Designing a minibinder against a bacterial nucleotidyltransferase domain protein

The target is a bacterial nucleotidyltransferase domain protein: MPINEEILKIKDIILNSVDCERIYLFGSYAYGTPTADSDYDFYVVLKDDFPEKPIIAMEMINRSLMNFNTRMPIDVLANYKNRFEYRSSQPTIERKINKEGILLYG

The starting binder is: DDKLEKKIKKIEKILNAIINILKNGGNGESVEDVDDYFLKFLRKFDFDDDDDDMDDLVTAVFRYFFRLLRRLIYKLRKKKQ

The two are predicted to dock like this:
Amino acid sequence: MPINEEILKIKDIILNSVDCERIYLFGSYAYGTPTADSDYDFYVVLKDDFPEKPIIAMEMINRSLMNFNTRMPIDVLANYKNRFEYRSSQPTIERKINKEGILLYG
Amino acid sequence: DDKLEKKIKKIEKILNAIINILKNGGNGESVEDVDDYFLKFLRKFDFDDDDDDMDDLVTAVFRYFFRLLRRLIYKLRKKKQ
């Protein structure tokens, strides 16, 4: 699927919100099956020394996105790099993201 | 059963926090006020570091809540225009 301008703008907002290692696009826009109900789905791999819990990083990102004017639903998930790597070794959403997600930053 | 009861109590705390945020946000008149109350709750919330499934559930609830908030803000901005 083509990476559109909105996806790139959201990626930049995420980069300005939290100190992270990688940003993936996942879900239907990454895998080529978007529908009318589809979200923009982002996974943020935080640096292991990020000073807050991943849920706080998600709040920080969502707060920054509140000023971005789009009608598309945006879904953001975050975890530390070591947790992302561990969960990627298990049958998890992170495994699919690591294998098939579109790396937008990192 | 004690594990299930603990999970139910965590879900109740999350729902009560969301209700309080929505009530205070309506009274506070700004998105920033709602977000500030939510941040205070998150900093105090006790995640169970031994239960990945519960942490995933809690995370999913907050993901859904954030998504709803952004949709509401978008609609309010369109209505103002």
């Amino acid at each position: 699927m083509p990476i559109n301008e909105e996806i790139l703008k959201i990626k930049d907002i995420i980069l300005n919100s939290v100190d992270c290692e990688r940003i993936y696009l996942f879900g239907s826009y990454a895998y080529g099956t978007p529908t009318a109900d589809s979200d923009y789905d982002f996974y943020v791999v935080l640096k292991d020394d990020f000073p807050e819990k991943p849920i706080i990083a998600m709040e920080m990102i969502n707060r920054s996105l509140m000023n971005f004017n789009t009608r598309m639903p945006i879904d953001v998930l975050a975890n530390y790099k070591n947790r992302f790597e561990y969960r990627s070794s298990q049958p998890t959403i992170e495994r699919k993201i690591n294998k098939e997600g579109i790396l937008l930053y990192g | 059963d004690d594990k299930l009861e603990k999970k139910i109590k965590k879900i109740e705390k999350i729902l009560n926090a969301i209700i309080n945020i929505l009530k205070n946000g309506g009274n506070g008149e700004s998105v920033e006020d709602v977000d500030d109350y939510f941040l205070k709750f998150l900093r105090k919330f006790d995640f169970d570091d031994d239960d990945d499934d519960m942490d995933d559930l809690v995370t999913a609830v907050f993901r859904y809540f954030f998504r709803l908030l952004r949709r509401l803000i978008y609609k309010l901005r369109k209505k103002k225009q």

All structures and all gains or losses in binding are computed predictions, untested by experiment.

Candidate p.Arg70Asn/p.Tyr74Asn has lower predicted affinity than the starting binder, which remains the working design. Both changes shorten side chains on binder helix 3, but neither sequence docks convincingly, so contacts cannot explain the difference.

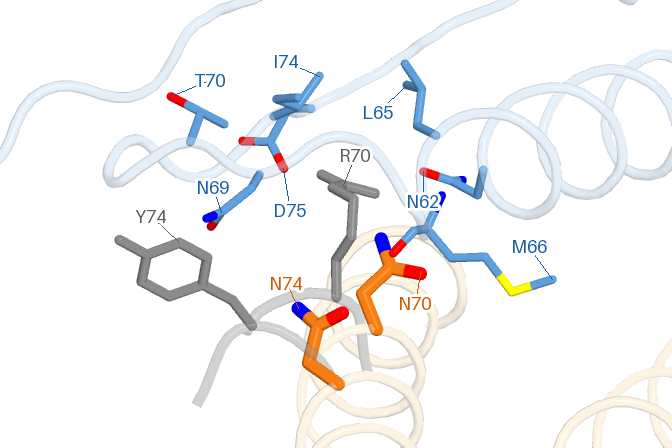
The p.Arg70Asn/p.Tyr74Asn sites near target Leu65, Met66 and Asn69, with old side chains gray, new ones orange and target residues blue. These views use one predicted model apiece and draw its polar contacts as dashes; a bond that most other predictions lack is treated as absent in the text.

For p.Asp35Pro/p.Phe66Trp, the computed outcome is strongly positive for binding. The binder now has a defined pose, with Trp66 on helix 3 lying against target Glu59, Asn62, Arg63 and Met66. It also hydrogen-bonds to target Glu59, which a phenylalanine ring cannot do. Binder Pro35 makes no steady contact but may stiffen its loop, so the credit cannot be divided. Both changes are kept.

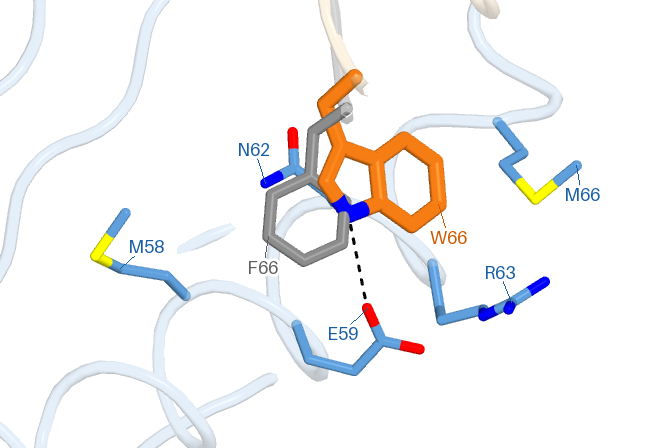
The p.Phe66Trp change among target Glu59, Asn62, Arg63 and Met66.

With p.Thr59Leu/p.Phe62Glu/p.Arg77Thr applied, binding is expected to fall sharply, and the pose becomes uncertain. On the working design's helix 3, Thr59 touches target Met58, Phe62 covers target Ile55, Met58 and Glu59, and Arg77 hydrogen-bonds to target Met66 and Asn67. A glutamate facing nonpolar residues and another acid is one plausible problem.

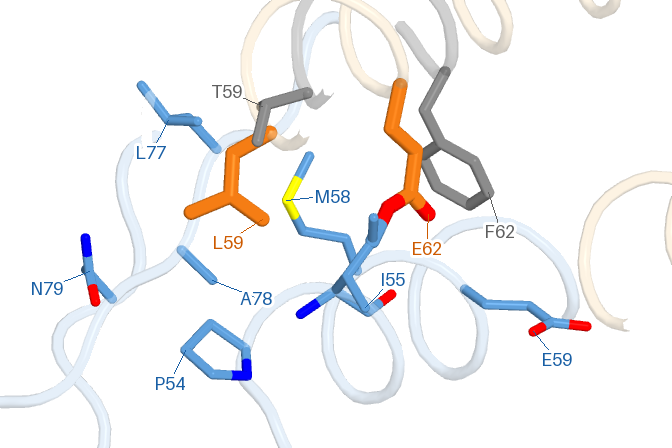
The p.Thr59Leu/p.Phe62Glu changes beside target Ile55, Met58 and Glu59.

The predicted consequence of p.Phe62Tyr/p.Arg63Lys/p.Arg67Asn is weakened binding. On helix 3, Tyr62 loses contact with target Met58, and Lys63 and Asn67 lack the salt bridges both arginines make to target Asp75. Binder Trp66 also loses its hydrogen bond. New hydrogen bonds from Asn67 to target Ile74 and Asp75 apparently do not compensate.

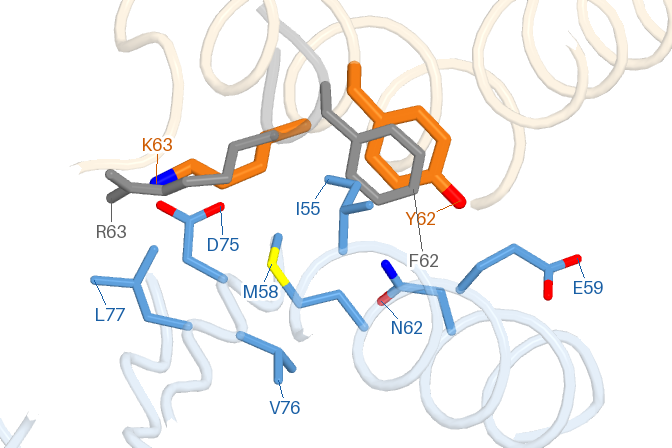
The p.Phe62Tyr/p.Arg63Lys changes near target Ile55, Met58 and Asp75.

The p.Phe47Val/p.Arg77Leu candidate is modelled to bind far less tightly than the working design, with no reliable placement. It removes a helix 2 ring that rests on target Lys53 and Ile55, and leucine cannot supply the hydrogen bonds of binder Arg77. Either loss could matter.

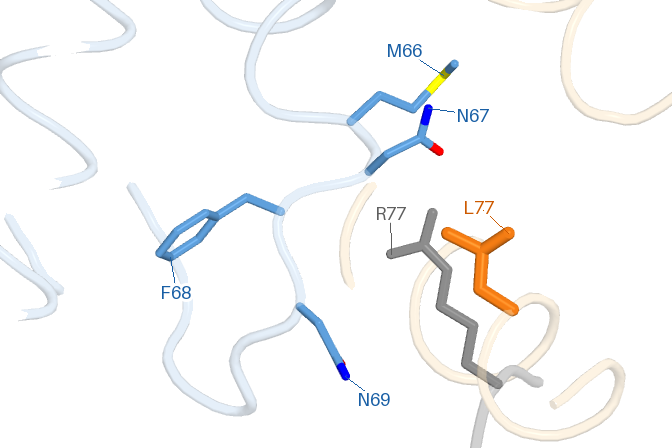
The p.Arg77Leu change beside target Met66 and Asn67.

Candidate p.Phe47Ser/p.Phe62Leu has much lower predicted affinity and no settled pose. Both original rings touch target Ile55, so shrinking them together may leave that hydrophobic side chain poorly covered.

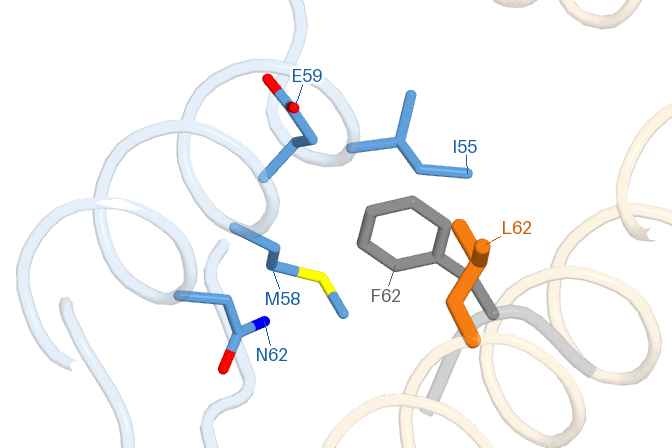
The p.Phe62Leu change near target Ile55, Met58 and Glu59.

For p.Asp46Ala/p.Asp55Phe/p.Asp56Phe, the computed outcome is positive. Binder Asp46 and Asp55 have no steady contacts, whereas Ala46 on helix 2 hydrogen-bonds through its backbone to target Lys53, and Phe55 on helix 3 meets target Pro54. These gains may outweigh the lost salt bridge from binder Asp56 to target Arg87. All three changes enter the working design.

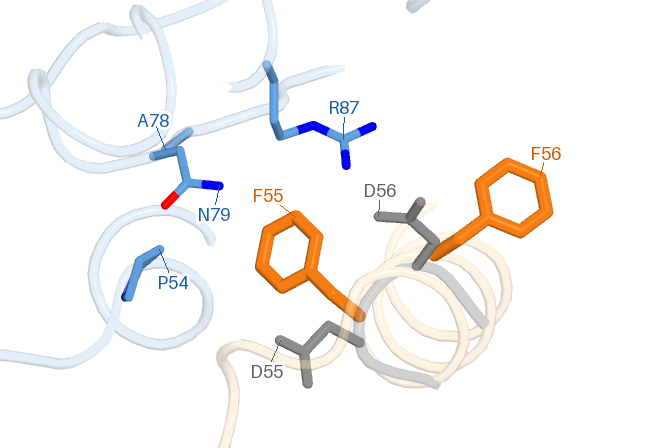
The p.Asp55Phe/p.Asp56Phe changes near target Pro54, Asn79 and Arg87.

With p.Ile19Arg/p.Phe45Asn/p.Leu69Asp applied, predicted binding is greatly reduced and docking is uncertain. Ile19 on helix 1 ordinarily meets target Ile56 and Glu59, and Phe45 on helix 2 meets target Ile55. Polar replacements probably suit those isoleucines poorly. Binder Leu69 has no steady target contact, but aspartate there could destabilize helix 3.

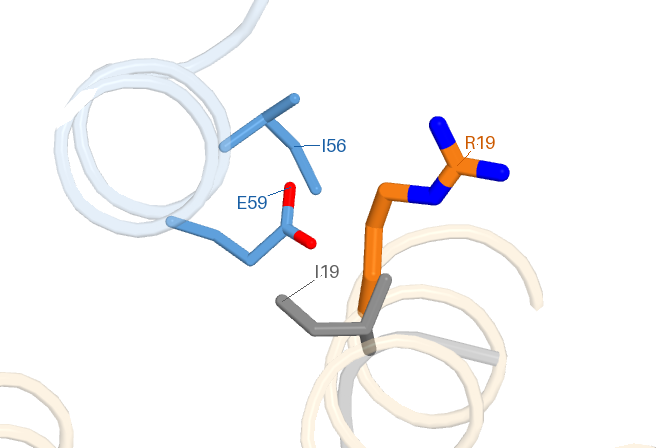
The p.Ile19Arg change beside target Ile56 and Glu59.

The expected consequence of p.Pro35Met/p.Tyr74Arg is severely weakened binding, without a dependable pose. Binder Tyr74 lies along the target loop of Asn69, Thr70 and Arg71. Losing its flat ring, or the proline's rigidity, could be responsible.

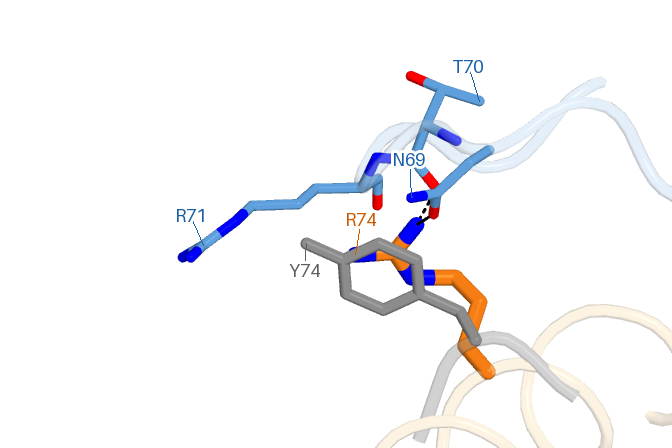
The p.Tyr74Arg change near target Asn69, Thr70 and Arg71.

The p.Glu12Gly/p.Asp50Gln/p.Arg63Leu candidate is predicted to bind far less tightly, and its placement is unclear. It removes salt bridges from binder Asp50 to target Arg83 and from binder Arg63 to target Asp75. Glycine may also loosen helix 1, where Glu12 only grazes target Met66.

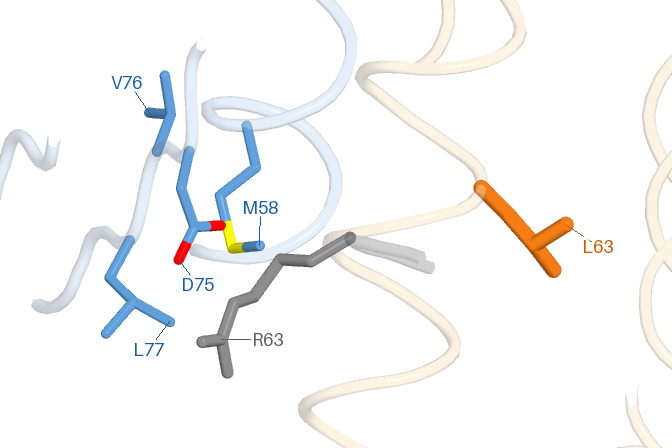
The p.Arg63Leu change, overlaid on the earlier pose, near target Met58, Asp75 and Leu77.

Candidate p.Ile19Met/p.Leu22Met/p.Phe45Trp has predicted affinity similar to the working design's and is not adopted. The helix 1 methionines preserve contacts with target Lys53, Ile55, Ile56 and Glu59, suggesting that this patch accepts other nonpolar side chains. Binder Met19 additionally reaches target Ile55, while binder Trp45 loses it.

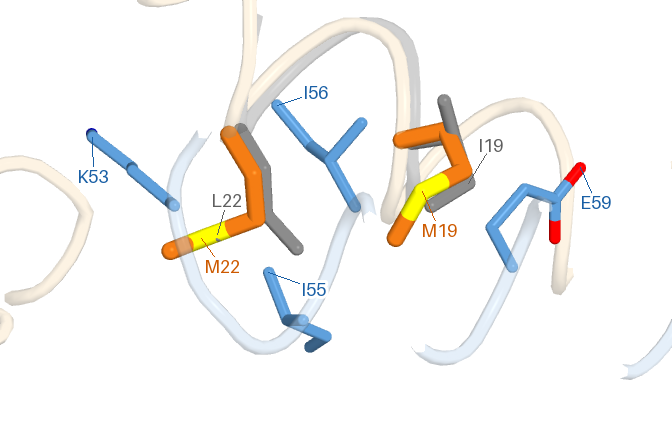
The p.Ile19Met/p.Leu22Met changes beside target Lys53, Ile55, Ile56 and Glu59.

For p.Phe45Tyr/p.Asp49Glu/p.Thr59Tyr, the computed outcome is strongly negative, and no clear pose emerges. Tyrosine may be too bulky where binder Thr59 meets target Met58. The other changes could disturb the Phe45 contact with target Ile55, or the salt bridge from binder loop residue Asp49 to target Arg83.

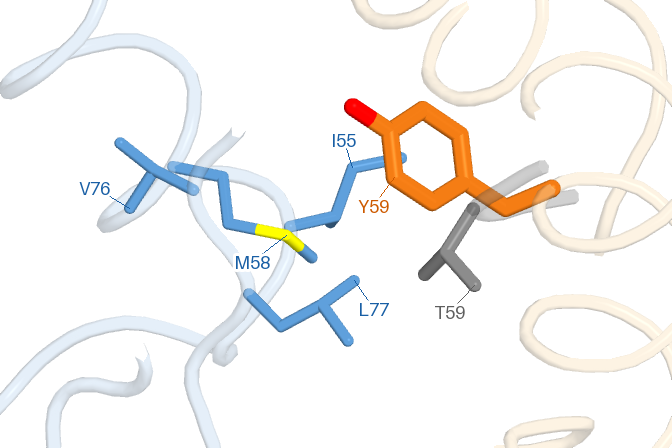
The p.Thr59Tyr change among target Ile55, Met58 and Leu77.

With p.Phe38His/p.Arg63Ile applied, modelled binding is reduced. Binder Arg63 lies across target Met58 and Leu77 and pairs with target Asp75, whereas the shorter, uncharged isoleucine only brushes that strand. This is the likelier cause, since binder position 38 has no steady contact either way, though an effect on helix 2 remains possible.

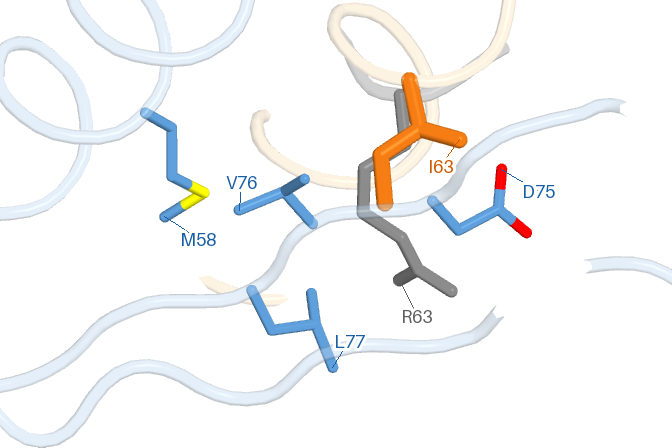
The p.Arg63Ile change near target Met58, Asp75 and Leu77.

The predicted consequence of p.Phe47Asp/p.Phe62Val is roughly preserved binding, and the working design stands. Binder Phe47 by now has no steady contact to lose. Binder Val62 retains only target Ile55, but binder Val58 and Thr59 join it there, perhaps compensating. A ring at position 62 therefore appears dispensable in this setting.

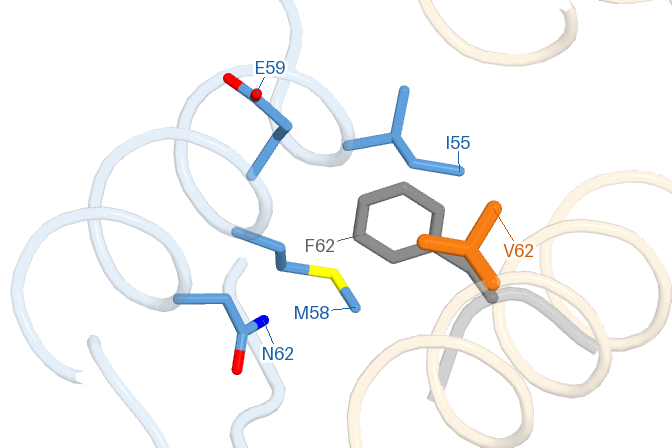
The p.Phe62Val change beside target Ile55, Met58 and Glu59.

The p.Phe62Leu/p.Arg67Ile candidate is expected to bind far less tightly and cannot be placed reliably. Because valine is tolerated at binder position 62, suspicion falls on losing the positive Arg67 beside target Asp75. However, both candidates containing Leu62 fare badly, so its shape may also matter.

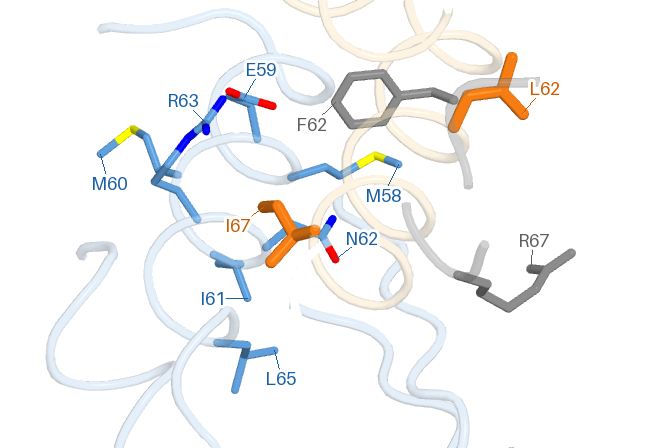
The p.Phe62Leu/p.Arg67Ile changes, overlaid on the earlier pose, with target Met58, Glu59 and Asn62.

Candidate p.Trp66Ile/p.Arg67Asn/p.Arg70Ala has much lower predicted affinity. Of the tryptophan's partners, Ile66 keeps only target Asn62. Binder Ala70 loses the arginine's hydrogen bond to the target Leu65 backbone and its contact with target Ile74. Although Asn67 hydrogen-bonds to target Asp75, the smaller side chains probably leave too much surface uncovered.

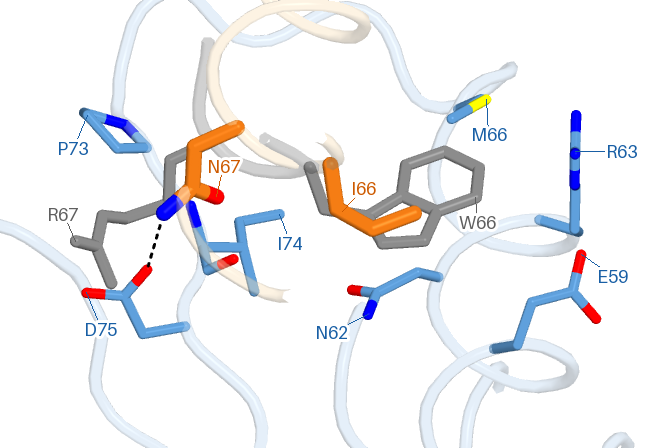
The p.Trp66Ile/p.Arg67Asn changes near target Glu59, Asn62, Met66 and Asp75.

For p.Asp49Ser/p.Ile73Phe, the computed outcome is strongly negative. Phe73 on helix 3 contacts target Met66 more fully than isoleucine does, but binder Ser49 forfeits the salt bridge to target Arg83 and merely skims target Lys53. Binder Leu22, Phe45 and Asp50 also lose contacts, suggesting a shift that costs more than it gains.

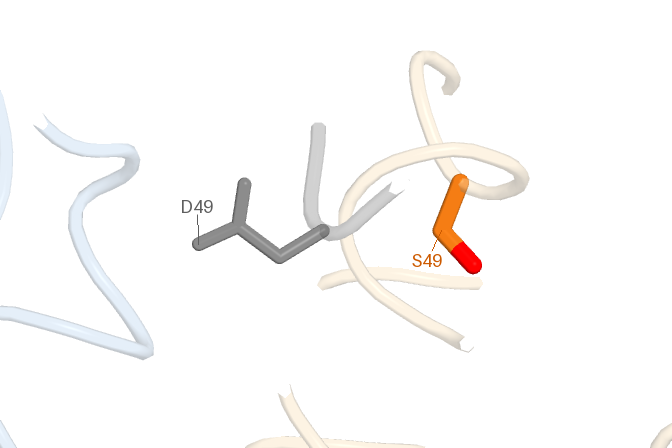
The p.Asp49Ser change, with the old binder overlaid on the new pose and no target residue close enough to draw.

With p.Asp33Glu/p.Thr59Ala applied, predicted binding is enhanced. Binder loop position 33 has no steady contact before or after. Where Thr59 rests on target Met58, Ala59 lightly touches target Ile55, Met58 and Leu77, and binder Phe55 gains target Ile55, Leu77 and Asn79. The smaller residue may let helix 3 settle closer, although binder Phe45, Asp50 and Trp66 give up some packing. Both changes are kept.

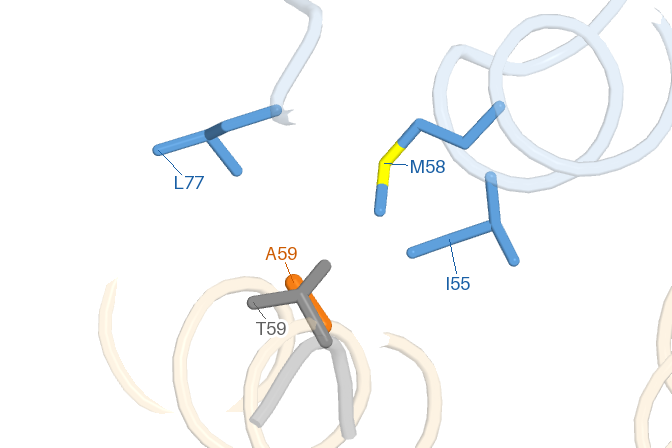
The p.Thr59Ala change among target Ile55, Met58 and Leu77.

This last candidate is the best overall and is predicted to bind far better than the starting binder. It carries p.Asp33Glu/p.Asp35Pro/p.Asp46Ala/p.Asp55Phe/p.Asp56Phe/p.Thr59Ala/p.Phe66Trp, and its sequence is: DDKLEKKIKKIEKILNAIINILKNGGNGESVEEVPDYFLKFLRKFAFDDDDDDMFFLVAAVFRYFWRLLRRLIYKLRKKKQ

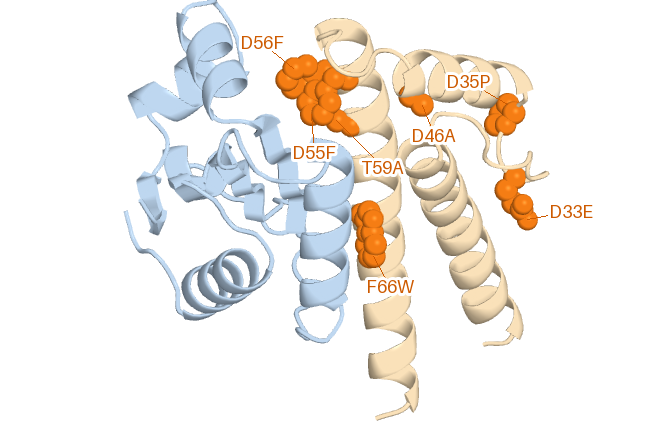
The final complex, with the target pale blue, the binder pale orange and side chains that differ from the start as orange spheres.

The predictions favor an interface carried mainly by binder helix 3, although every change is tested alongside others. Tryptophan at 66 offers a broad ring to the target helix and a hydrogen bond to target Glu59. Arginines at 63 and 67 complement target Asp75. Phenylalanines at 55 and 56, a small residue at 59 and a nonpolar residue at 62 cover target Pro54, Ile55, Met58 and Leu77. Farther along, binder Arg70 and Arg77 hydrogen-bond to the target backbone, and Tyr74 lies against a target loop. Helix 1 adds nonpolar side chains at 19 and 22 beside target Ile55 and Ile56.

The predictions disfavor candidates with bulky residues at binder position 59, glutamate or leucine at 62, a smaller side chain at 66, or replacements for Tyr74 and the interface arginines, even the conservative lysine at 63.